# Designing a minibinder against HolC

The target is HolC, the DNA polymerase III chi subunit from Ectothiorhodospiraceae.

Target sequence: MSGQPQPLVRFYVLNRATDPVQRERFACELVAKGLEHGVRHIHIQVHDPQQARRLDTLLWTFRKESFIPHAVQAEAEDEPVVIGDRPEPRPDALLINLAADIPPEWTAFGRVFEVVVQDPEILHTTRSHFRTYQQAGVTPEKHDVR

Starting binder sequence: SLVRMLERAVRFAEEFVEELPDVRRPLAALEQLLERAERQARRGEPDEDEVDEIARRAFEALMELKEIVVEGQ

Predicted structure:
């Protein structure tokens, strides 16, 4: 743990999106992209069980002709994509944080992604996350999404 | 694995049975395919043609399931 470099932290800013569901759908696109690039472990961090269920359904349905192996954490065994609130970090894993806080395990992931939409509460929360990553000595990348 | 994906697909379909009764058809197909996949997994040498056929039919059932869920939303 202490010998690992800090994660790459990236904020995806959806400048034209205002709805939390659009945030969740974009997280599913990031999951698909991660798998395509050979990421073998992806954790989607959420606390709300209903949000976990929406993400589970979205992963089944957001693309017509692809099927992403995934599970909610309580049901997970060997799936590369896990949705839950107790992340299991690995140096090569991706954490996609949709929760209001940053899981303390974040420093042990290879990459941490935050997704921002133009919802006032999400904007406030993710700005706070940005500052926290900076205070930990990380320079987060910003990626504006049209 | 194929067995694991089929188990998860069955559970997904089961969540919609009461709300979207049309999922019963792909659910039944997925359940049959799961049993076939479990039999193959128990063999010392799984039949590759059977595994490929199970996978093809699973894809078709999953496509039907996804369309029903999407249209019912």
């Amino acid at each position: 743990m202490s010998g690992q470099p800090q994660p790459l932290v990236r904020f995806y800013v959806l400048n034209r999106a205002t709805d939390p569901v659009q945030r969740e759908r974009f997280a599913c696109e990031l999951v698909a992209k991660g798998l395509e690039h050979g990421v073998r472990h992806i954790h989607i961090q959420v606390h709300d069980p209903q949000q976990a269920r929406r993400l589970d359904t979205l992963l089944w349905t957001f693309r017509k002709e692809s099927f992403i192996p995934h599970a909610v954490q309580a049901e997970a065994e060997d799936e590369p994509v896990v949705i839950g609130d107790r992340p299991e970090p690995r140096p090569d894993a991706l954490l996609i944080n949709l929760a209001a806080d940053i899981p303390p395990e974040w420093t042990a992931f290879g990459r941490v992604f935050e997704v921002v939409v133009q919802d006032p509460e999400i904007l406030h929360t993710t700005r706070s996350h940005f500052r926290t990553y900076q205070q930990a000595g990380v320079t987060p990348e910003k990626h504006d999404v049209r | 694995s194929l067995v694991r994906m089929l188990e998860r697909a069955v559970r997904f379909a089961e969540e919609f049975v009461e709300e979207l009764p049309d999922v019963r058809r792909p659910l039944a197909a997925l359940e049959q395919l799961l049993e076939r996949a479990e039999r193959q997994a128990r063999r010392g040498e799984p039949d590759e043609d059977e595994v490929d056929e199970i996978a093809r039919r699973a894809f078709e059932a999953l496509m039907e399931l996804k369309e029903i869920v999407v249209e019912g939303q």

All structures and binding effects here are computed estimates, and none has been tested experimentally.

## Helix 3 and the binder's tail

Q: In round 1, is p.Lys66Asn better than, worse than or tied with the starting design?

A: Far worse, by prediction. On binder helix 3, Lys66 lies against target Trp60 and hydrogen-bonds to the backbone of target Trp60, Arg63 and Ser66. With asparagine, no reliable binding arrangement emerges. The shorter, neutral side chain probably cannot reach and satisfy several backbone oxygens at once. The starting design remains the incumbent, the best so far.

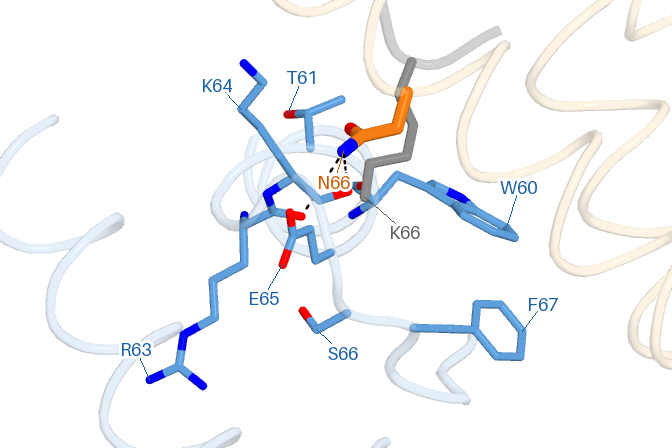
Binder p.Lys66Asn near target Trp60, Arg63 and Ser66, with the old side chain in gray, the new one in orange and target residues in blue. Here and below, any dashes link polar atoms that lie close in one sampled model; the text counts only contacts that most of the models share.

Q: Round 2 introduces p.Met63His. What happens to binding?

A: Predicted binding stays put, and so does the incumbent. Met63, also on helix 3, rests against target Lys64 and Glu65, while histidine keeps only the Lys64 contact. Touching Glu65 seems to add little.

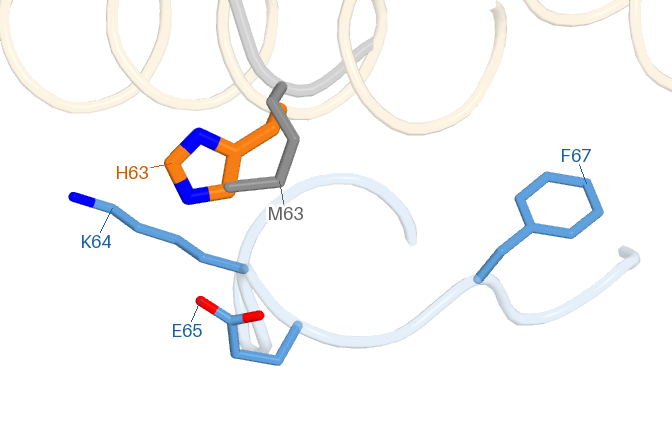
Binder p.Met63His beside target Lys64, Glu65 and Phe67.

Q: Would skipping round 3's p.Gln73Thr mean missing a better binder?

A: No, it is expected to bind about the same and is not kept. Gln73, in the binder's terminal loop, only grazes target Thr57, and threonine makes no lasting contact. There appears to be little here to lose.

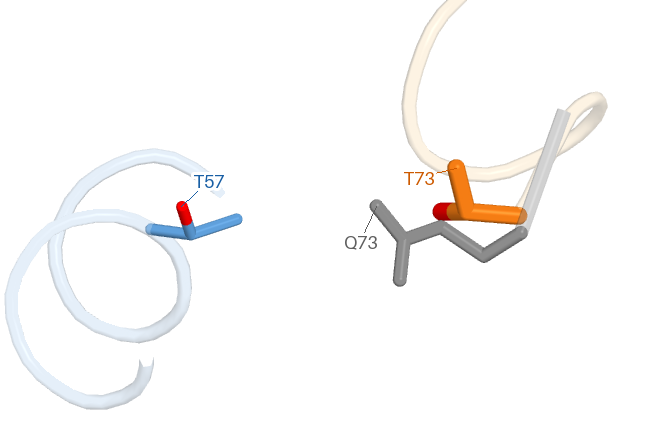
Binder p.Gln73Thr near target Thr57.

Q: Does round 4's p.Val70Asp count as a gain-of-binding mutation?

A: No, it loses predicted binding and is set aside. Val70, near the end of helix 3, sits against target Thr61, and the aspartate variant cannot be placed on the target with confidence. A small nonpolar contact likely suits this spot better than a charge that would have to shed water.

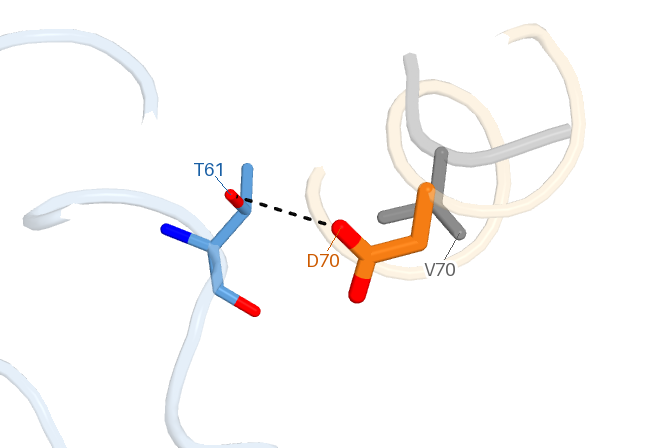
Binder p.Val70Asp beside target Thr61.

## The surfaces around target Trp60

Q: Is binding lost with p.Phe12Ile in round 5?

A: Yes, predicted binding falls sharply. Phe12 projects from binder helix 1 onto target Thr57 and Trp60, whereas the isoleucine variant yields no dependable complex. Isoleucine is hydrophobic too, so the ring's size and flat shape are probably what count.

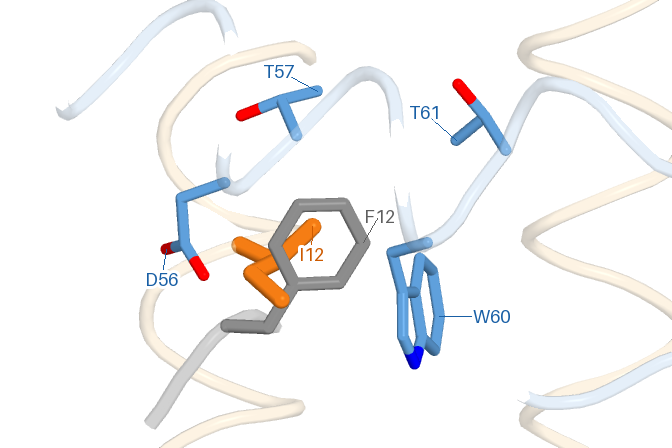
Binder p.Phe12Ile near target Thr57 and Trp60.

Q: Should round 6's p.Phe12Val leave binding intact, or change it?

A: The prediction is a large change for the worse, again with an uncertain placement on the target. Valine is smaller still and presumably cannot span target Thr57 and Trp60 as the ring does. Both it and isoleucine also branch close to the backbone, which helices tend to disfavor. The binder keeps Phe12.

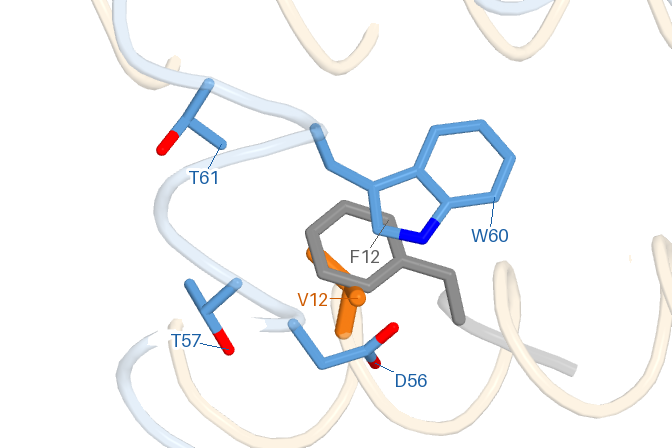
Binder p.Phe12Val near target Thr57 and Trp60.

Q: How should p.Lys66Leu be tagged in round 7: better, worse or tie?

A: Worse, by a wide predicted margin, and no convincing complex forms. Leucine could in principle replace lysine's contact with target Trp60, but its side chain cannot hydrogen-bond to the target backbone. Together with the asparagine result, this suggests a need for both length and a charged donor group. Lys66 stays.

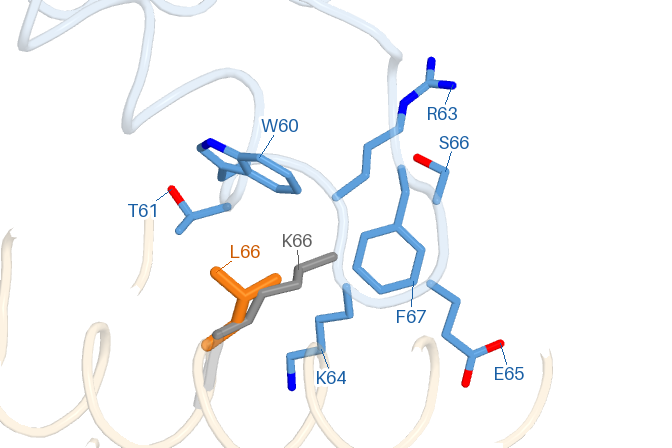
Binder p.Lys66Leu, laid onto the earlier design's pose, near target Trp60, Arg63 and Ser66.

Q: What happens to binding when round 8 brings in p.Glu67Ser?

A: Computed binding holds about level, and the incumbent stands. Binder Glu67 on helix 3 just brushes target Lys64, and serine has no consistent partner. Opposite charges in such slight contact apparently contribute little.

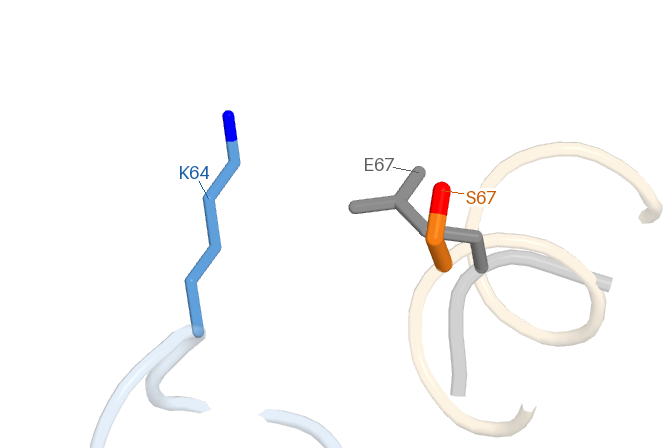
Binder p.Glu67Ser near target Lys64.

Q: If round 9's p.Arg8Leu were dropped, would a better binder be missed?

A: Yes, it is predicted to bind better, and it becomes the incumbent. On helix 1, Arg8 forms salt bridges with target Asp56 and Glu75, hydrogen-bonds to the backbone of target His70, and lies against target Trp60, His70 and Ala71. Leucine gives up those polar bonds and settles against target Trp60 and Glu79. Binder Glu7 also ends up close to the like-charged target Glu77.

The contacts alone do not explain the gain. One possibility is that partly burying arginine costs more than its bonds repay, while leucine covers the tryptophan without that cost.

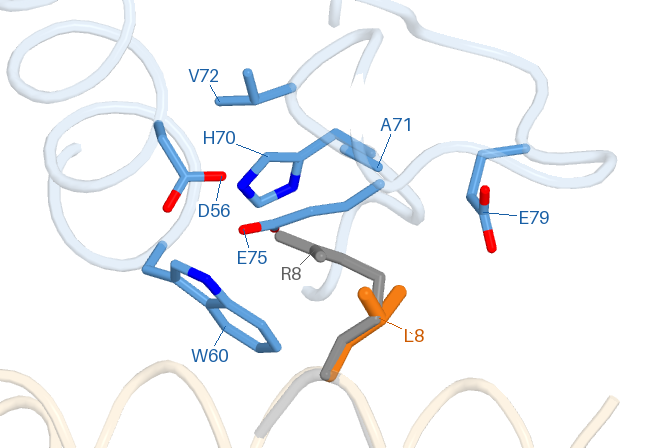
Binder p.Arg8Leu among target Asp56, Trp60, His70, Ala71, Glu75 and Glu79.

## Along the target from Lys64 to Glu75

Q: With Leu8 in place, is round 10's p.Met63Ile a gain-of-binding mutation?

A: No, its predicted effect is neutral and it is not carried forward. Like histidine, isoleucine keeps methionine's contact with target Lys64 and lets go of Glu65. Binder position 63 seems undemanding about shape.

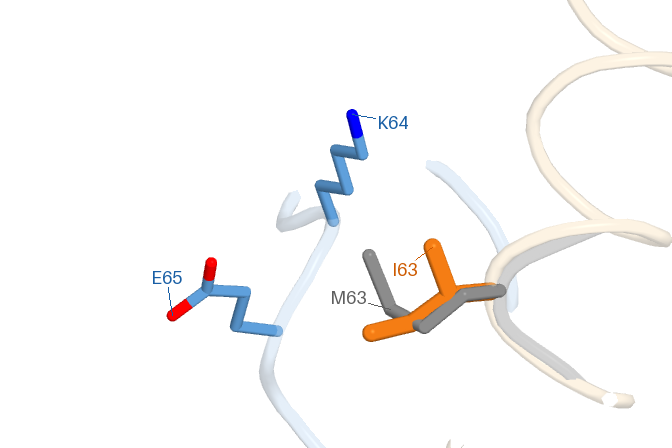
Binder p.Met63Ile beside target Lys64 and Glu65.

Q: Does p.Met5Glu cost binding in round 11?

A: Yes, modeled binding declines, so Met5 stays. In the incumbent this helix 1 residue covers target Phe67 and Pro69, while glutamate touches only Phe67. Binder Arg4 also stops resting on target Glu79, and binder Lys66 loses its bond to the backbone of target Arg63. A carboxylate is likely a poor neighbor for this nonpolar patch.

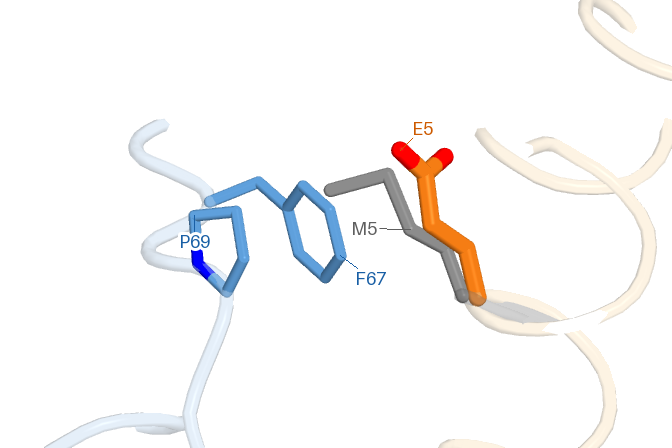
Binder p.Met5Glu beside target Phe67 and Pro69.

Q: In round 12, does p.Arg11Lys alter binding or leave it intact?

A: It is expected to leave binding intact, and the incumbent is unchanged. Arginine and lysine both form a salt bridge from helix 1 to target Glu75, so either positive group appears to serve. Binder Leu62 loses contact with target Phe67 at no evident cost.

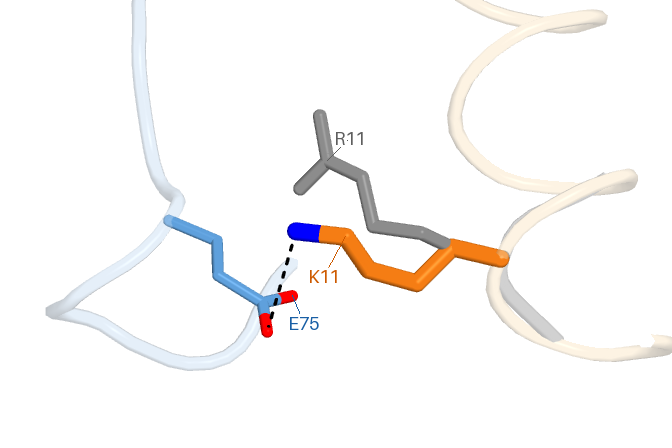
Binder p.Arg11Lys beside target Glu75.

Q: Round 13 tries p.Lys66Leu on the Leu8 incumbent. Better, worse or tie?

A: Far worse, as modeled. Leucine does rest on target Trp60, but lysine's hydrogen bonds to the backbone of target Trp60, Arg63, Lys64 and Ser66 are gone. Binder Arg4 also slips off target Glu79, and binder Met63 off target Glu65. Touching the tryptophan is evidently no substitute for those bonds, and Lys66 is retained.

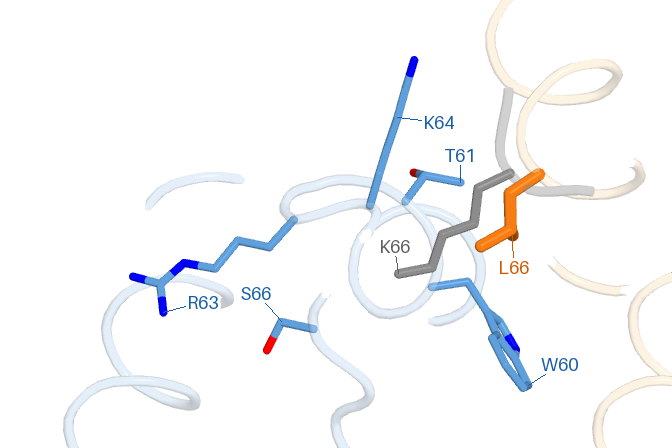
Binder p.Lys66Leu among target Trp60, Arg63, Lys64 and Ser66.

Q: Suppose p.Met63Lys is introduced, as in round 14. How does binding respond?

A: It hardly moves in the prediction, so Met63 remains. Lysine trades methionine's packing against target Lys64 and Glu65 for a salt bridge to Glu65. Elsewhere, binder Ala9 meets target Trp60 and binder Glu7 moves away from target Glu77, while binder Arg4 and Leu62 lose their packing on target Glu79 and Phe67, respectively. These shifts may cancel, or position 63 may simply matter little.

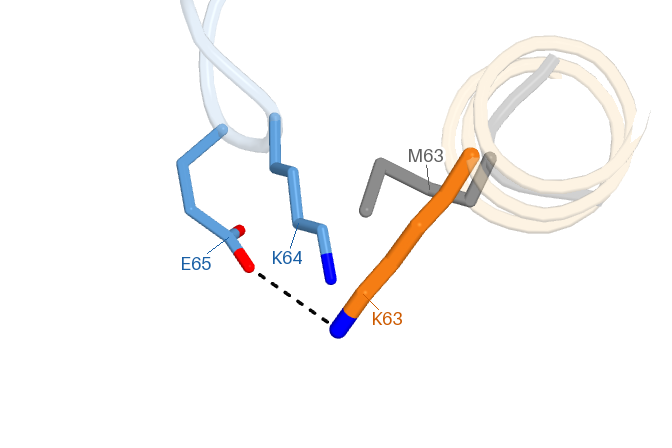
Binder p.Met63Lys beside target Lys64 and Glu65.

## Helix 1 and the adjoining face of helix 3

Q: Would leaving out round 15's p.Phe12Met mean passing up a better binder?

A: No, predicted binding drops steeply and Phe12 stays. Methionine still reaches target Trp60 but not Thr57, and the salt bridge from binder Glu15 to target Arg53 disappears. As with isoleucine and valine, hydrophobicity seems insufficient without the broad, rigid ring.

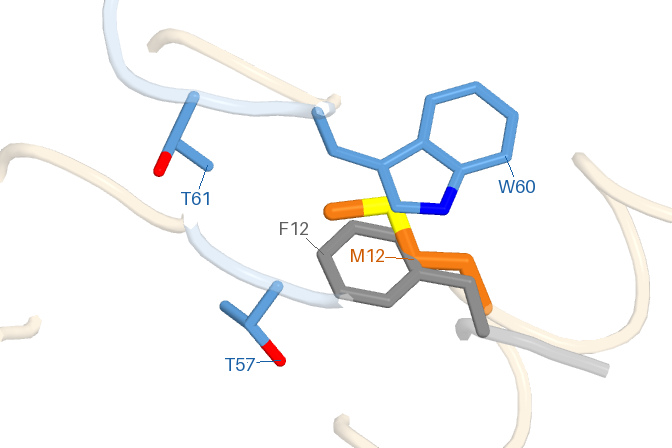
Binder p.Phe12Met near target Thr57 and Trp60.

Q: Should p.Ala9Gln, in round 16, be considered a gain-of-binding mutation?

A: No, it is computed to lose binding and is not adopted. Ala9 on helix 1 scarcely reaches target Trp60, whereas glutamine presses against it. Binder Arg11 gains packing on target Glu75, but binder Arg4 loses its packing on target Glu79, as does binder Met63 on target Lys64. The larger polar side chain may crowd the tryptophan and shift the helices.

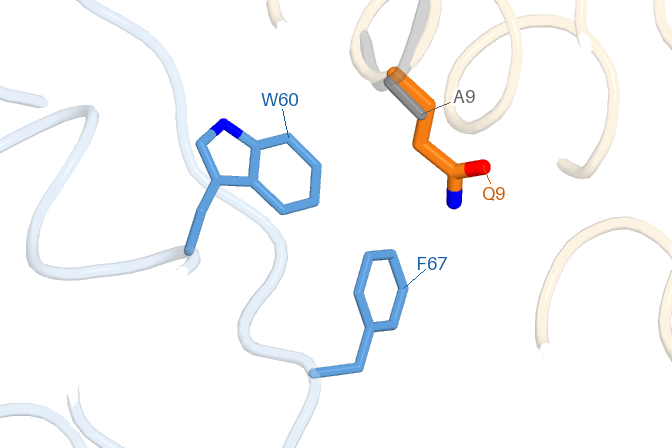
Binder p.Ala9Gln near target Trp60 and Phe67.

Q: Is binding lost when round 17 makes p.Arg4His?

A: No, a large gain is predicted, and this variant, which also carries Leu8, becomes the incumbent. Near the start of helix 1, Arg4 hydrogen-bonds to the backbone of target Glu75 and both packs against and forms salt bridges with target Glu77 and Glu79. Histidine keeps the backbone bond and the Glu77 packing, and hydrogen-bonds to Glu79 with no salt bridges.

The rest of the interface adjusts. Binder Leu8 gains contact with target Ala71 and Glu75. Binder Met63 moves from target Lys64 to Phe67, which binder Met5 leaves, and binder Lys66 gives up its bond to the backbone of target Trp60. The compact ring may let helix 1 sit more snugly against this acidic loop.

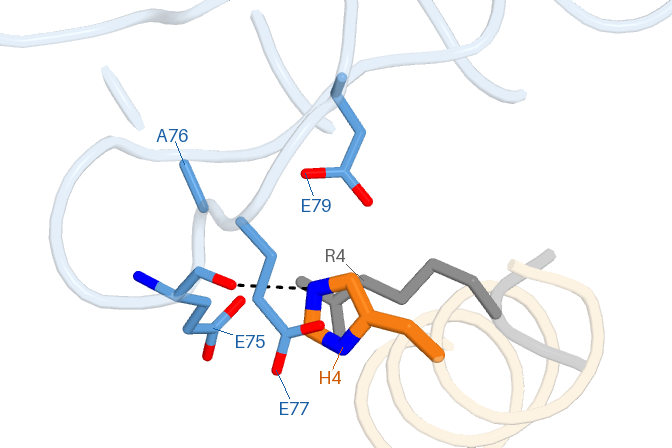
Binder p.Arg4His beside target Glu75, Glu77 and Glu79.

Q: On the His4 and Leu8 incumbent, should round 18's p.Phe16His preserve binding or change it?

A: It should change it, much for the worse by prediction, so Phe16 stays. Either ring on helix 1 only skims target Thr57. Binder Arg11 even gains packing on target Glu75, and binder Lys66 a bond to the backbone of target Ser66, so the contacts do not account for the drop. Phe16 may instead support the binder's own fold.

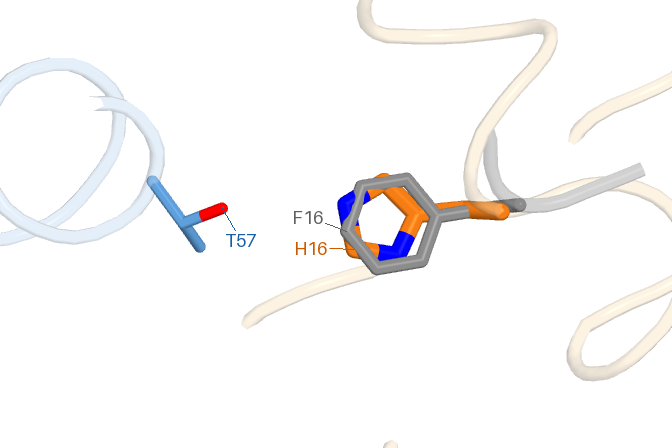
Binder p.Phe16His near target Thr57.

Q: Which tag fits p.Leu62Ile in round 19: better, worse or tie?

A: Worse, in the prediction, and Leu62 is kept. Both side chains reach from helix 3 to target Trp60 and Phe67, but their neighbors shift. Binder Phe59 leaves target Glu65, and binder Lys66 loses its Phe67 contact and swaps its backbone bond from target Lys64 to Ser66. Binder Met63 also picks up target Ser66. Isoleucine's different branching probably nudges the helix into a less favorable fit.

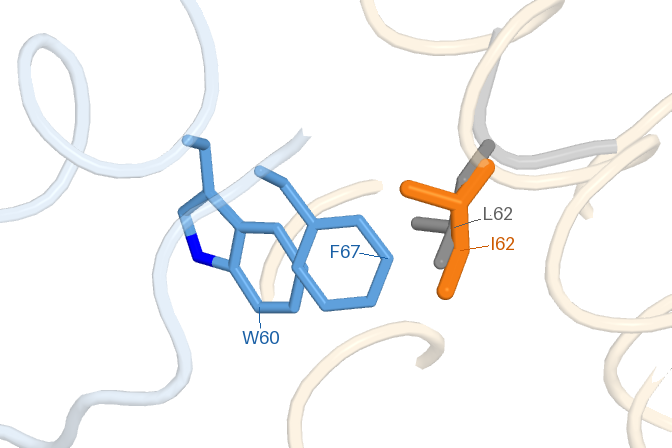
Binder p.Leu62Ile beside target Trp60 and Phe67.

## The HolC interface as a whole

The best design carries p.Arg4His + p.Arg8Leu. It is predicted to bind far better than the starting design, with a confidently modeled interface.

Final binder sequence: SLVHMLELAVRFAEEFVEELPDVRRPLAALEQLLERAERQARRGEPDEDEVDEIARRAFEALMELKEIVVEGQ

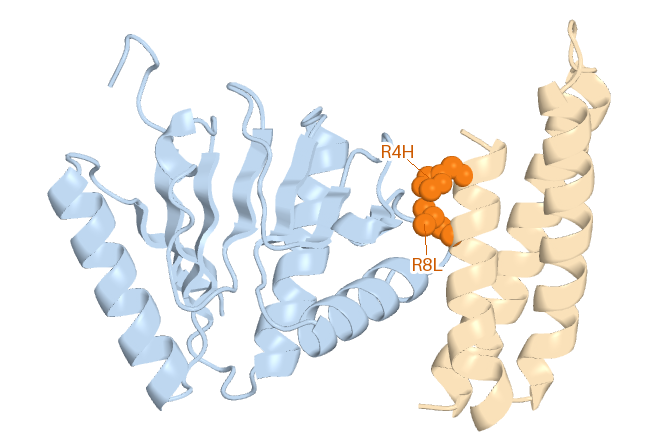
The final complex, with the target in pale blue, the binder in pale orange and the side chains that differ from the start as orange spheres.

The predictions favor a binder with well-fitted nonpolar side chains around target Trp60: an aromatic Phe12 spanning Thr57 and Trp60, and Leu62 against Trp60 and Phe67. They also favor a long, charged Lys66 bonding to the backbone of the target's Arg63–Lys64 loop, and a small nonpolar Val70 on target Thr61. Toward the acidic stretch from target Glu75 to Glu79, compact His4 and Leu8 are preferred over arginines, despite the salt bridges given up.

Binder positions 63, 67 and 73 tolerate the substitutions tried, and position 11 accepts either arginine or lysine. The models argue against aliphatic replacements for Phe12, asparagine or leucine at 66, acidic residues at 5 and 70, glutamine in place of the small Ala9, isoleucine at 62, and histidine at 16, even though that position hardly meets the target.